Mutating a minibinder against dTDP-4-dehydrorhamnose 3,5-epimerase

The target is a bacterial dTDP-4-dehydrorhamnose 3,5-epimerase.

Target sequence: MGDIMDFEVSTLLKHNDHRGYLVEFLKAADLQDHNKQFGQIYYVTFNQKDIIRGNHYHKLTEEWFGVLFGSLQVVLQDVNTNERKIFELHSSEDEFIRLRIGKEIAHAFKCLGESAILLDYANKEYDYGDTDRFPYILLEE

Starting binder sequence: RSSVRILSLVGSERVTVRVDGEDRTYTVEIFRDDDSLYIFVYTERGKSLGQQELPLGAEVNPREVVLDYLNQ

All structures and binding outcomes here are computed predictions rather than measurements.

1. The first design makes the mutation R1T at the binder's N-terminus, where the arginine has no lasting contact with the target. It scores about level with the starting binder, which remains the current lead. The threonine only grazes target T11, so this exposed end probably contributes little with either side chain.

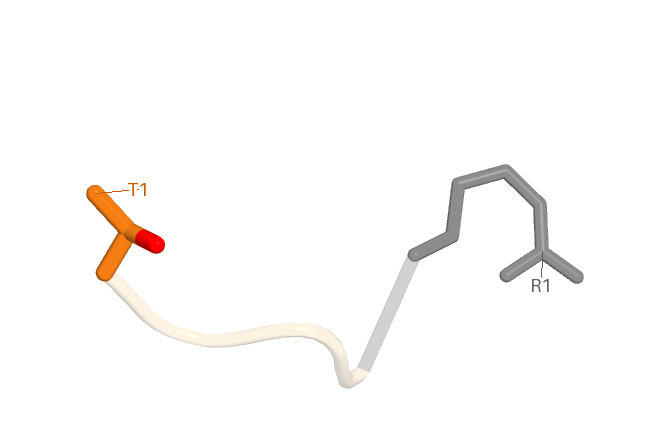
R1T, with the old binder laid onto the new pose and the old side chain gray and the new one orange; target residues, blue in these close-ups, are too distant to be drawn here. Only one of the repeated predictions is pictured each time, with dashes for its possible hydrogen bonds; a bond that most other predictions lack is treated as absent in the text.

2. G46M replaces a binder loop glycine that makes no steady contact with the target. The design scores above the starting binder and becomes the current lead. M46 forms a backbone-to-backbone hydrogen bond with target E140. Elsewhere, binder K47 now rests against target E141, and binder E29 and F31 against target R84. Because the new bond uses the main chain, the benefit may come from how the loop sits once the flexible glycine is gone.

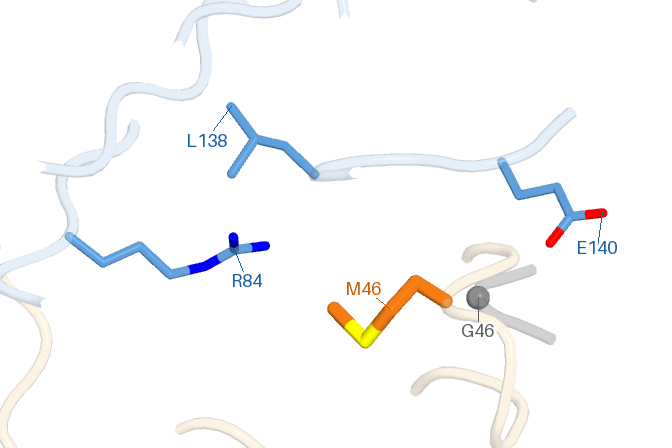
G46M with target R84, L138 and E140, the old binder laid onto the new pose.

3. This design combines L7R, F40E, M46G and S48L. Binder L7 shares a backbone hydrogen bond with target I86, and both L7 and F40 lean on that isoleucine. M46 bonds to target E140, while S48 brushes target K110, L139 and E140. The result scores far below the current lead. R7 keeps the leucine's contacts and adds a salt bridge to target E88, but E40 hardly reaches I86, G46 loses the backbone bond and L48 makes no steady contact. Binder E29 and F31 also leave target R84. Undoing G46M and placing a charge beside a hydrophobic residue are both plausible costs.

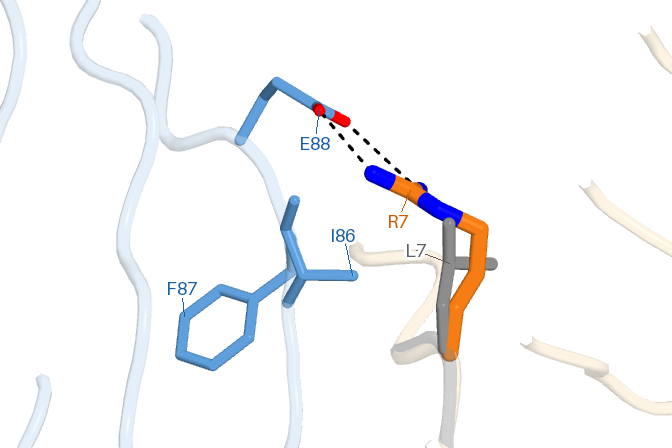
L7R with target I86, F87 and E88.

4. F31Y adds a hydroxyl to a ring on the binder's second strand that lies across target R84, K85 and I86. The score is essentially unchanged, and the mutation is not carried forward. Y31 preserves the packing and adds a hydrogen bond to R84. An exposed polar group must trade bonds to water for such a bond, which may explain the lack of gain.

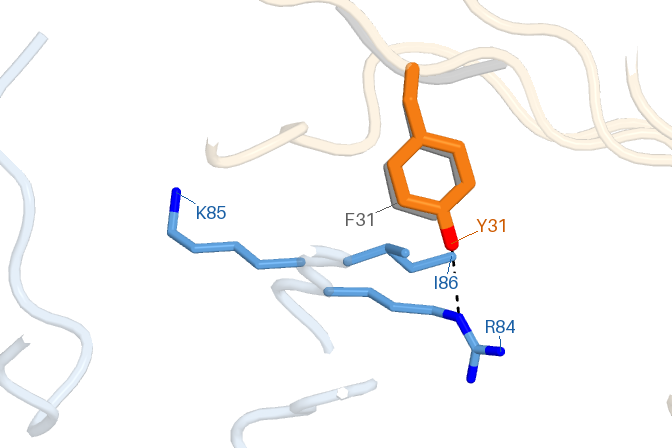
F31Y with target R84, K85 and I86.

5. Here F31Y comes with M46K and K47R. In the current lead, F31 covers target R84 to I86, M46 bonds to target E140 and K47 lies against target E141. This design scores far below the lead. No reliable binding pose emerges, so new contacts cannot be read. Since F31Y alone is neutral, suspicion falls on the loop mutations, even though positive charges might seem suited to the target's glutamates.

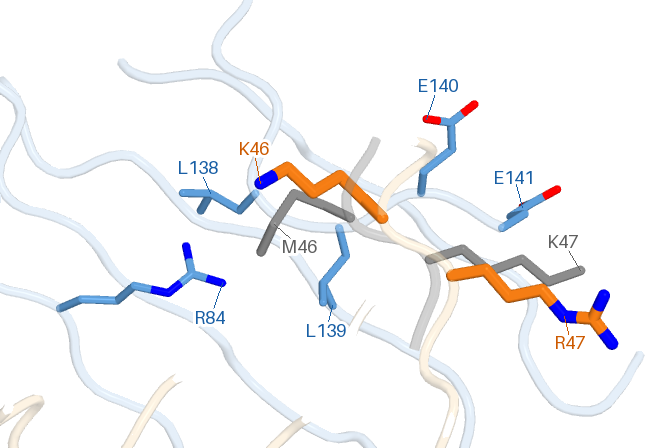
M46K and K47R laid onto the earlier design's pose, with target R84 and L138 to E141.

6. The mutations are S3Y, V4L, L7V and R45I. Binder S3 skims target E93, V4 nestles among target V9, F87 and I97, L7 pairs with target I86, and R45 forms a salt bridge with target E140. Together they score far below the current lead, and the binder's placement becomes uncertain. Reshaping the hydrophobic contacts or removing the salt bridge could be responsible, but the effects cannot be separated.

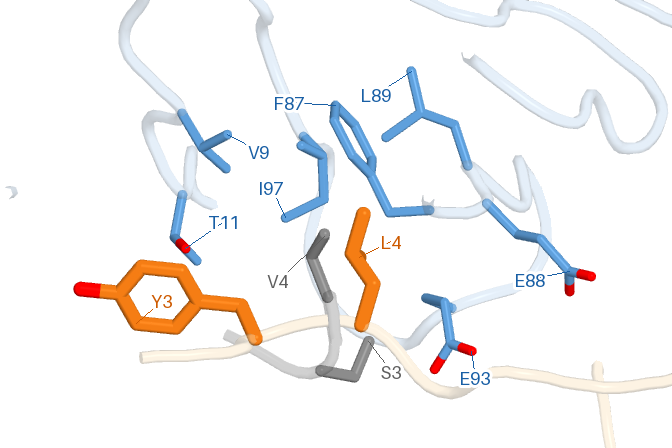
V4L and S3Y with nearby target residues, including V9, F87, E93 and I97.

7. S2N, S3K and F40L alter the N-terminal loop and the third strand. Binder S2 lightly touches target V9 and T11, S3 does the same with target E93, and F40 presses on target I86. The design scores far below the current lead. N2 settles against E93, K3 finds no steady partner, and L40 only just reaches I86. Glutamate at position 40 also gives up this packing, which suggests that the large ring matters, though neither replacement is tested alone.

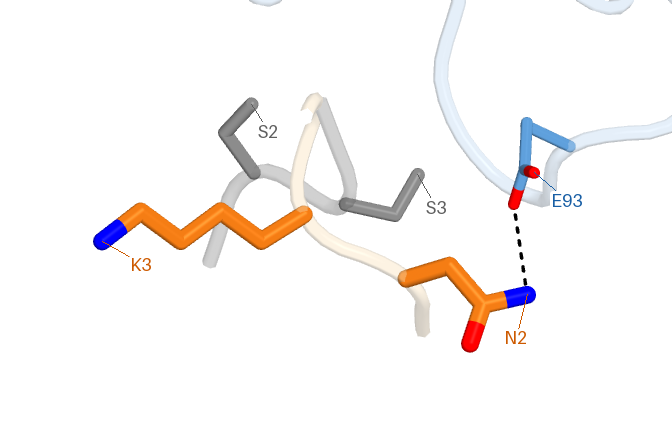
S2N and S3K with target E93, the old binder laid onto the new pose.

8. L9F enlarges a residue on the binder's first strand that lies against target R84 and shares a backbone hydrogen bond with it. This single mutation scores below the current lead. F9 retains both interactions, so the contacts do not explain the drop. The rigid ring may simply fit less comfortably than leucine.

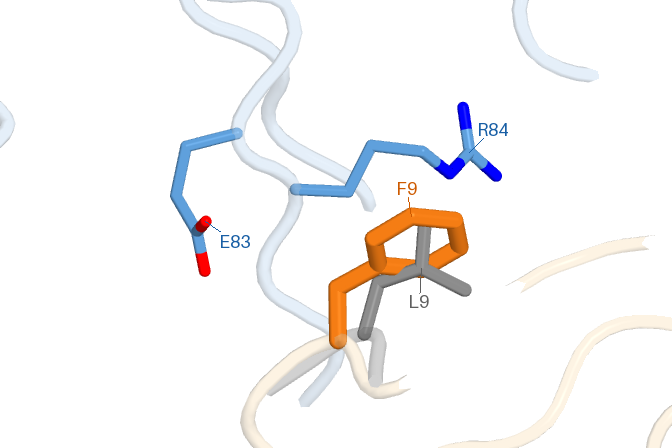
L9F with target E83 and R84.

9. This design carries R1S, M46P and S48E. Binder R1 has no steady partner, M46 bonds through its backbone to target E140, and S48 sits at the edge of target K110, L139 and E140. It scores far below the current lead, with no dependable pose. Proline restricts the backbone and lacks an amide hydrogen, so it could disturb the loop's pairing. E48 might also be repelled by target E140.

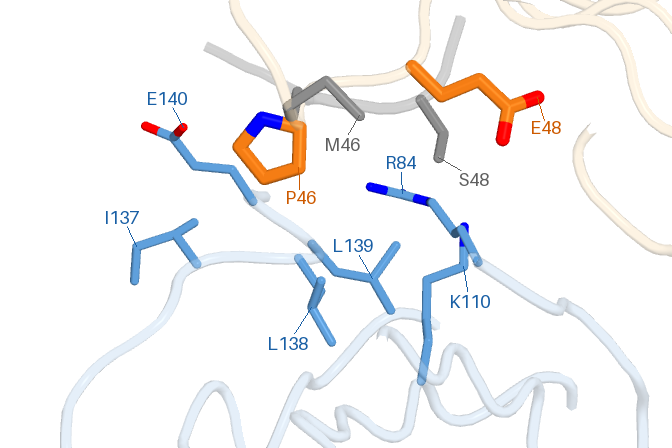
M46P and S48E with nearby target residues, including K110, L139 and E140.

10. F40L, M46F and K47M change the binder residues that meet target I86, E140 and E141, respectively. The score falls far below that of the current lead, and the prediction cannot place the binder with confidence. F40L appears in another poor design, but the loop mutations may also contribute, since they add bulk at position 46 and remove a positive charge beside the target's acidic tail.

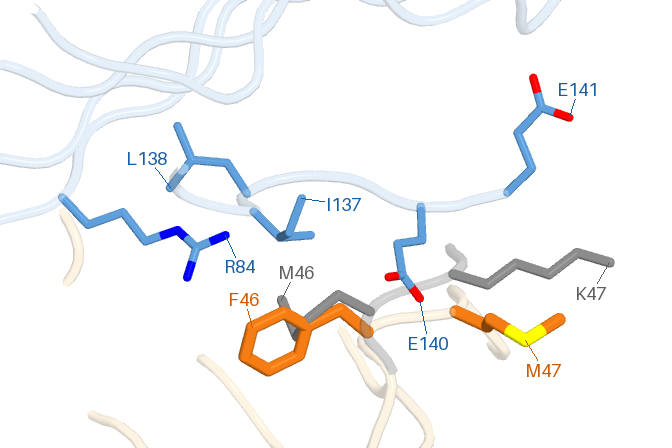
M46F and K47M with target R84, I137, L138, E140 and E141.

11. S48Q lengthens a binder loop residue that makes only glancing contact with target K110, L139 and E140. The design scores above the current lead and replaces it. Q48 forms a hydrogen bond to K110, and binder R45 now also lies against E140. Glutamine probably spans a gap that serine cannot, offering the lysine an uncharged acceptor without adding negative charge near E140.

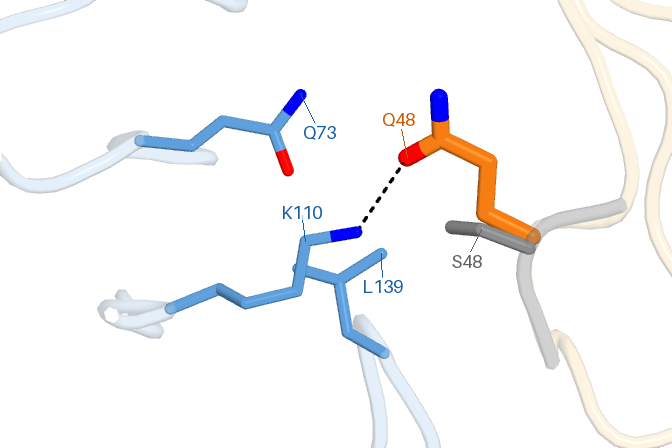
S48Q with target Q73, K110 and L139.

12. Next come R5M, S8D and Y42Q. Binder R5 brushes target I86 and F87, S8 hydrogen-bonds to target K85, and Y42 grazes target R84, I86 and L139. This combination scores below the current lead. D8 makes a salt bridge with K85 but also sits near the like charge of target E83. M5 and Q42 remain marginal, and although binder Q48 gains contact with L139, binder L7 and F40 lose their packing against I86. Repulsion and the uncovering of I86 may outweigh the salt bridge.

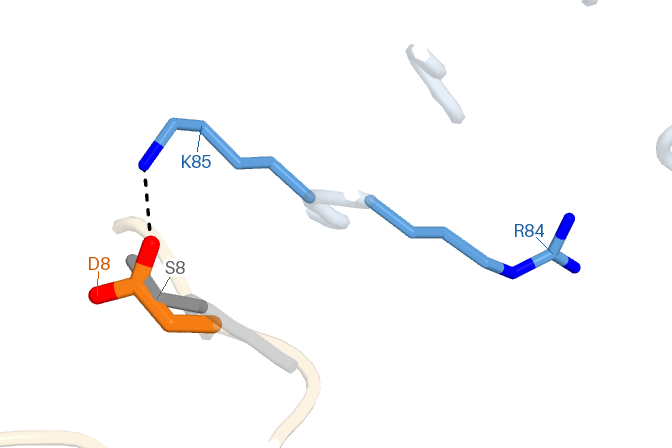
S8D with target R84 and K85.

13. S8F, L9F and R45E replace the binder's hydrogen-bonding partner for target K85, its leucine against target R84 and its salt-bridge partner for target E140. The design scores far below the current lead and has no trustworthy pose. L9F is already unfavorable alone. In addition, F8 cannot make a side-chain hydrogen bond, and E45 would face a like charge, so the penalties probably accumulate.

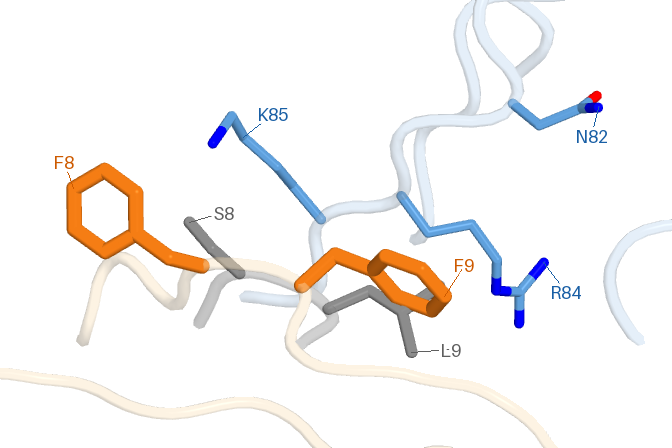
L9F and S8F laid onto the earlier design's pose, with target N82, R84 and K85.

14. This design joins S8N and F31Y with N61D and E64Q. Binder S8 bonds to target K85 and F31 covers target R84 to I86, while N61 in a loop and E64 in the helix have no steady target contact. It scores above the current lead, and all four mutations are carried forward. N8 keeps the bond to K85, Y31 adds one to R84, and D61 and Q64 stay off the interface. The salt bridge from binder R45 to target E140 is lost. F31Y alone is neutral in design 4, so the gain may lie in the other mutations or in the combination.

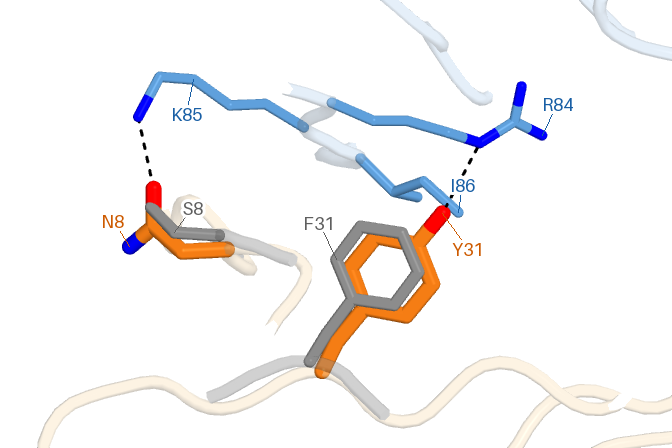
F31Y and S8N with target R84, K85 and I86.

15. R1S, this time alone, replaces the binder's terminal arginine, which still lacks a steady target contact. The design scores about the same as the current lead, which stays in place. S1 merely brushes target E95. As with threonine, the position seems largely indifferent to the change.

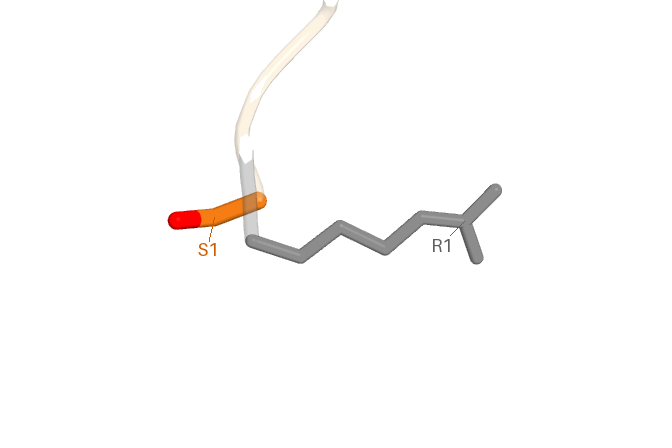
R1S, with no target residue near enough to be drawn.

16. R1S now accompanies S2P and Q51V, the latter on the binder's fourth strand. None of the old residues holds a steady contact with the target. The design scores above the current lead and takes over with all three mutations. The new residues also stay clear of the target, so contacts offer no explanation. Proline may stiffen the terminus, and valine generally favors strands, so the effect could lie within the binder's own fold.

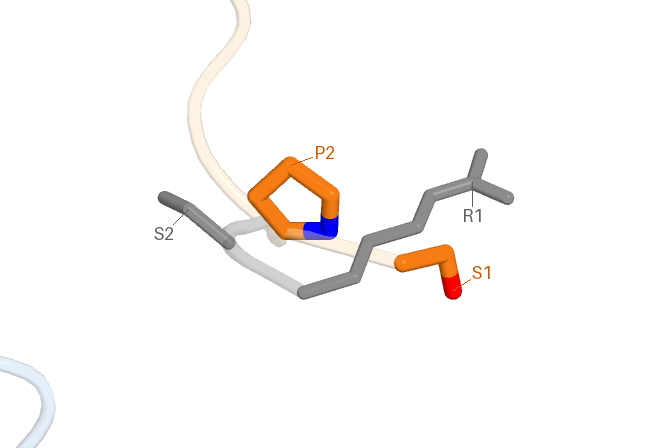
R1S and S2P, with no target residue near enough to be drawn.

17. The mutations here are S3N, N8W, Y31A and K47G. Binder S3 skims target T11, E95 and I97, and N8 bonds to target K85. Y31 covers target R84 to I86 and bonds to R84, while K47 rests on target E140 and E141. The design scores far below the current lead, without a credible pose. Removing the ring and the lysine while forcing tryptophan into a small polar site probably disrupts several parts of the interface at once.

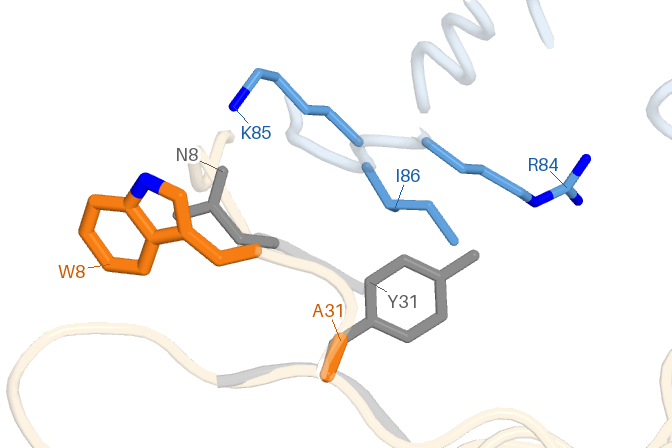
Y31A and N8W laid onto the earlier design's pose, with target R84, K85 and I86.

The best design overall is design 16, which carries R1S, S2P, S8N, F31Y, G46M, S48Q, Q51V, N61D and E64Q. It scores far above the starting binder, and its interface is predicted with confidence.

Final binder sequence: SPSVRILNLVGSERVTVRVDGEDRTYTVEIYRDDDSLYIFVYTERMKQLGVQELPLGAEVDPRQVVLDYLNQ

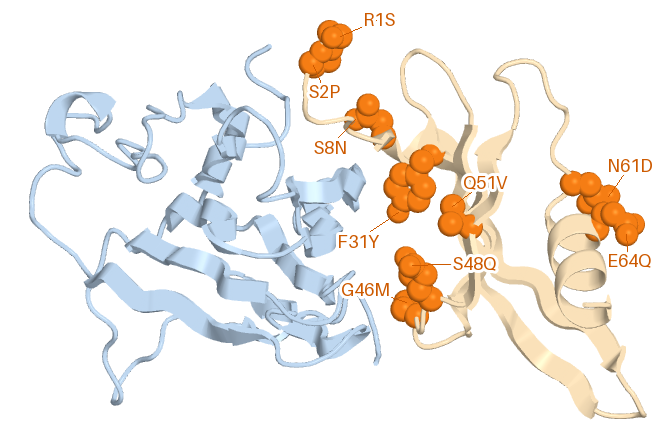
The final complex, with the target pale blue, the binder pale orange and the side chains that differ from the start shown as orange spheres.

For this target, the predictions favor a binder strand that pairs with the target's strand, through backbone bonds from binder L7 and L9 to target I86 and R84. Leucine does better than phenylalanine at position 9. Hydrophobic binder V4 and I6 cover the patch around target F7, V9, F87 and I97. Target I86 appears to want large nonpolar neighbors, supplied by binder L7, F40 and either phenylalanine or tyrosine at 31. Binder E29 forms a salt bridge with target R84, and a small, neutral polar residue at binder position 8 suits target K85.

At the target's C-terminal end, the favored binder loop has methionine at 46, bonded through its backbone to target E140. Beside it, binder R45 again forms a salt bridge with E140 in the final model, and K47 lies against target E140 and E141. Glutamine at binder position 48 reaches target Q73 and K110.

The predictions argue against uncovering target I86, putting bulky rings at binder position 8 or 9, returning to glycine at 46, or bringing acidic side chains near target E83 or E140. Most of these warnings come from combined mutations, so they are less certain than the single-mutation results. An added hydrogen bond or salt bridge does not by itself ensure better predicted binding.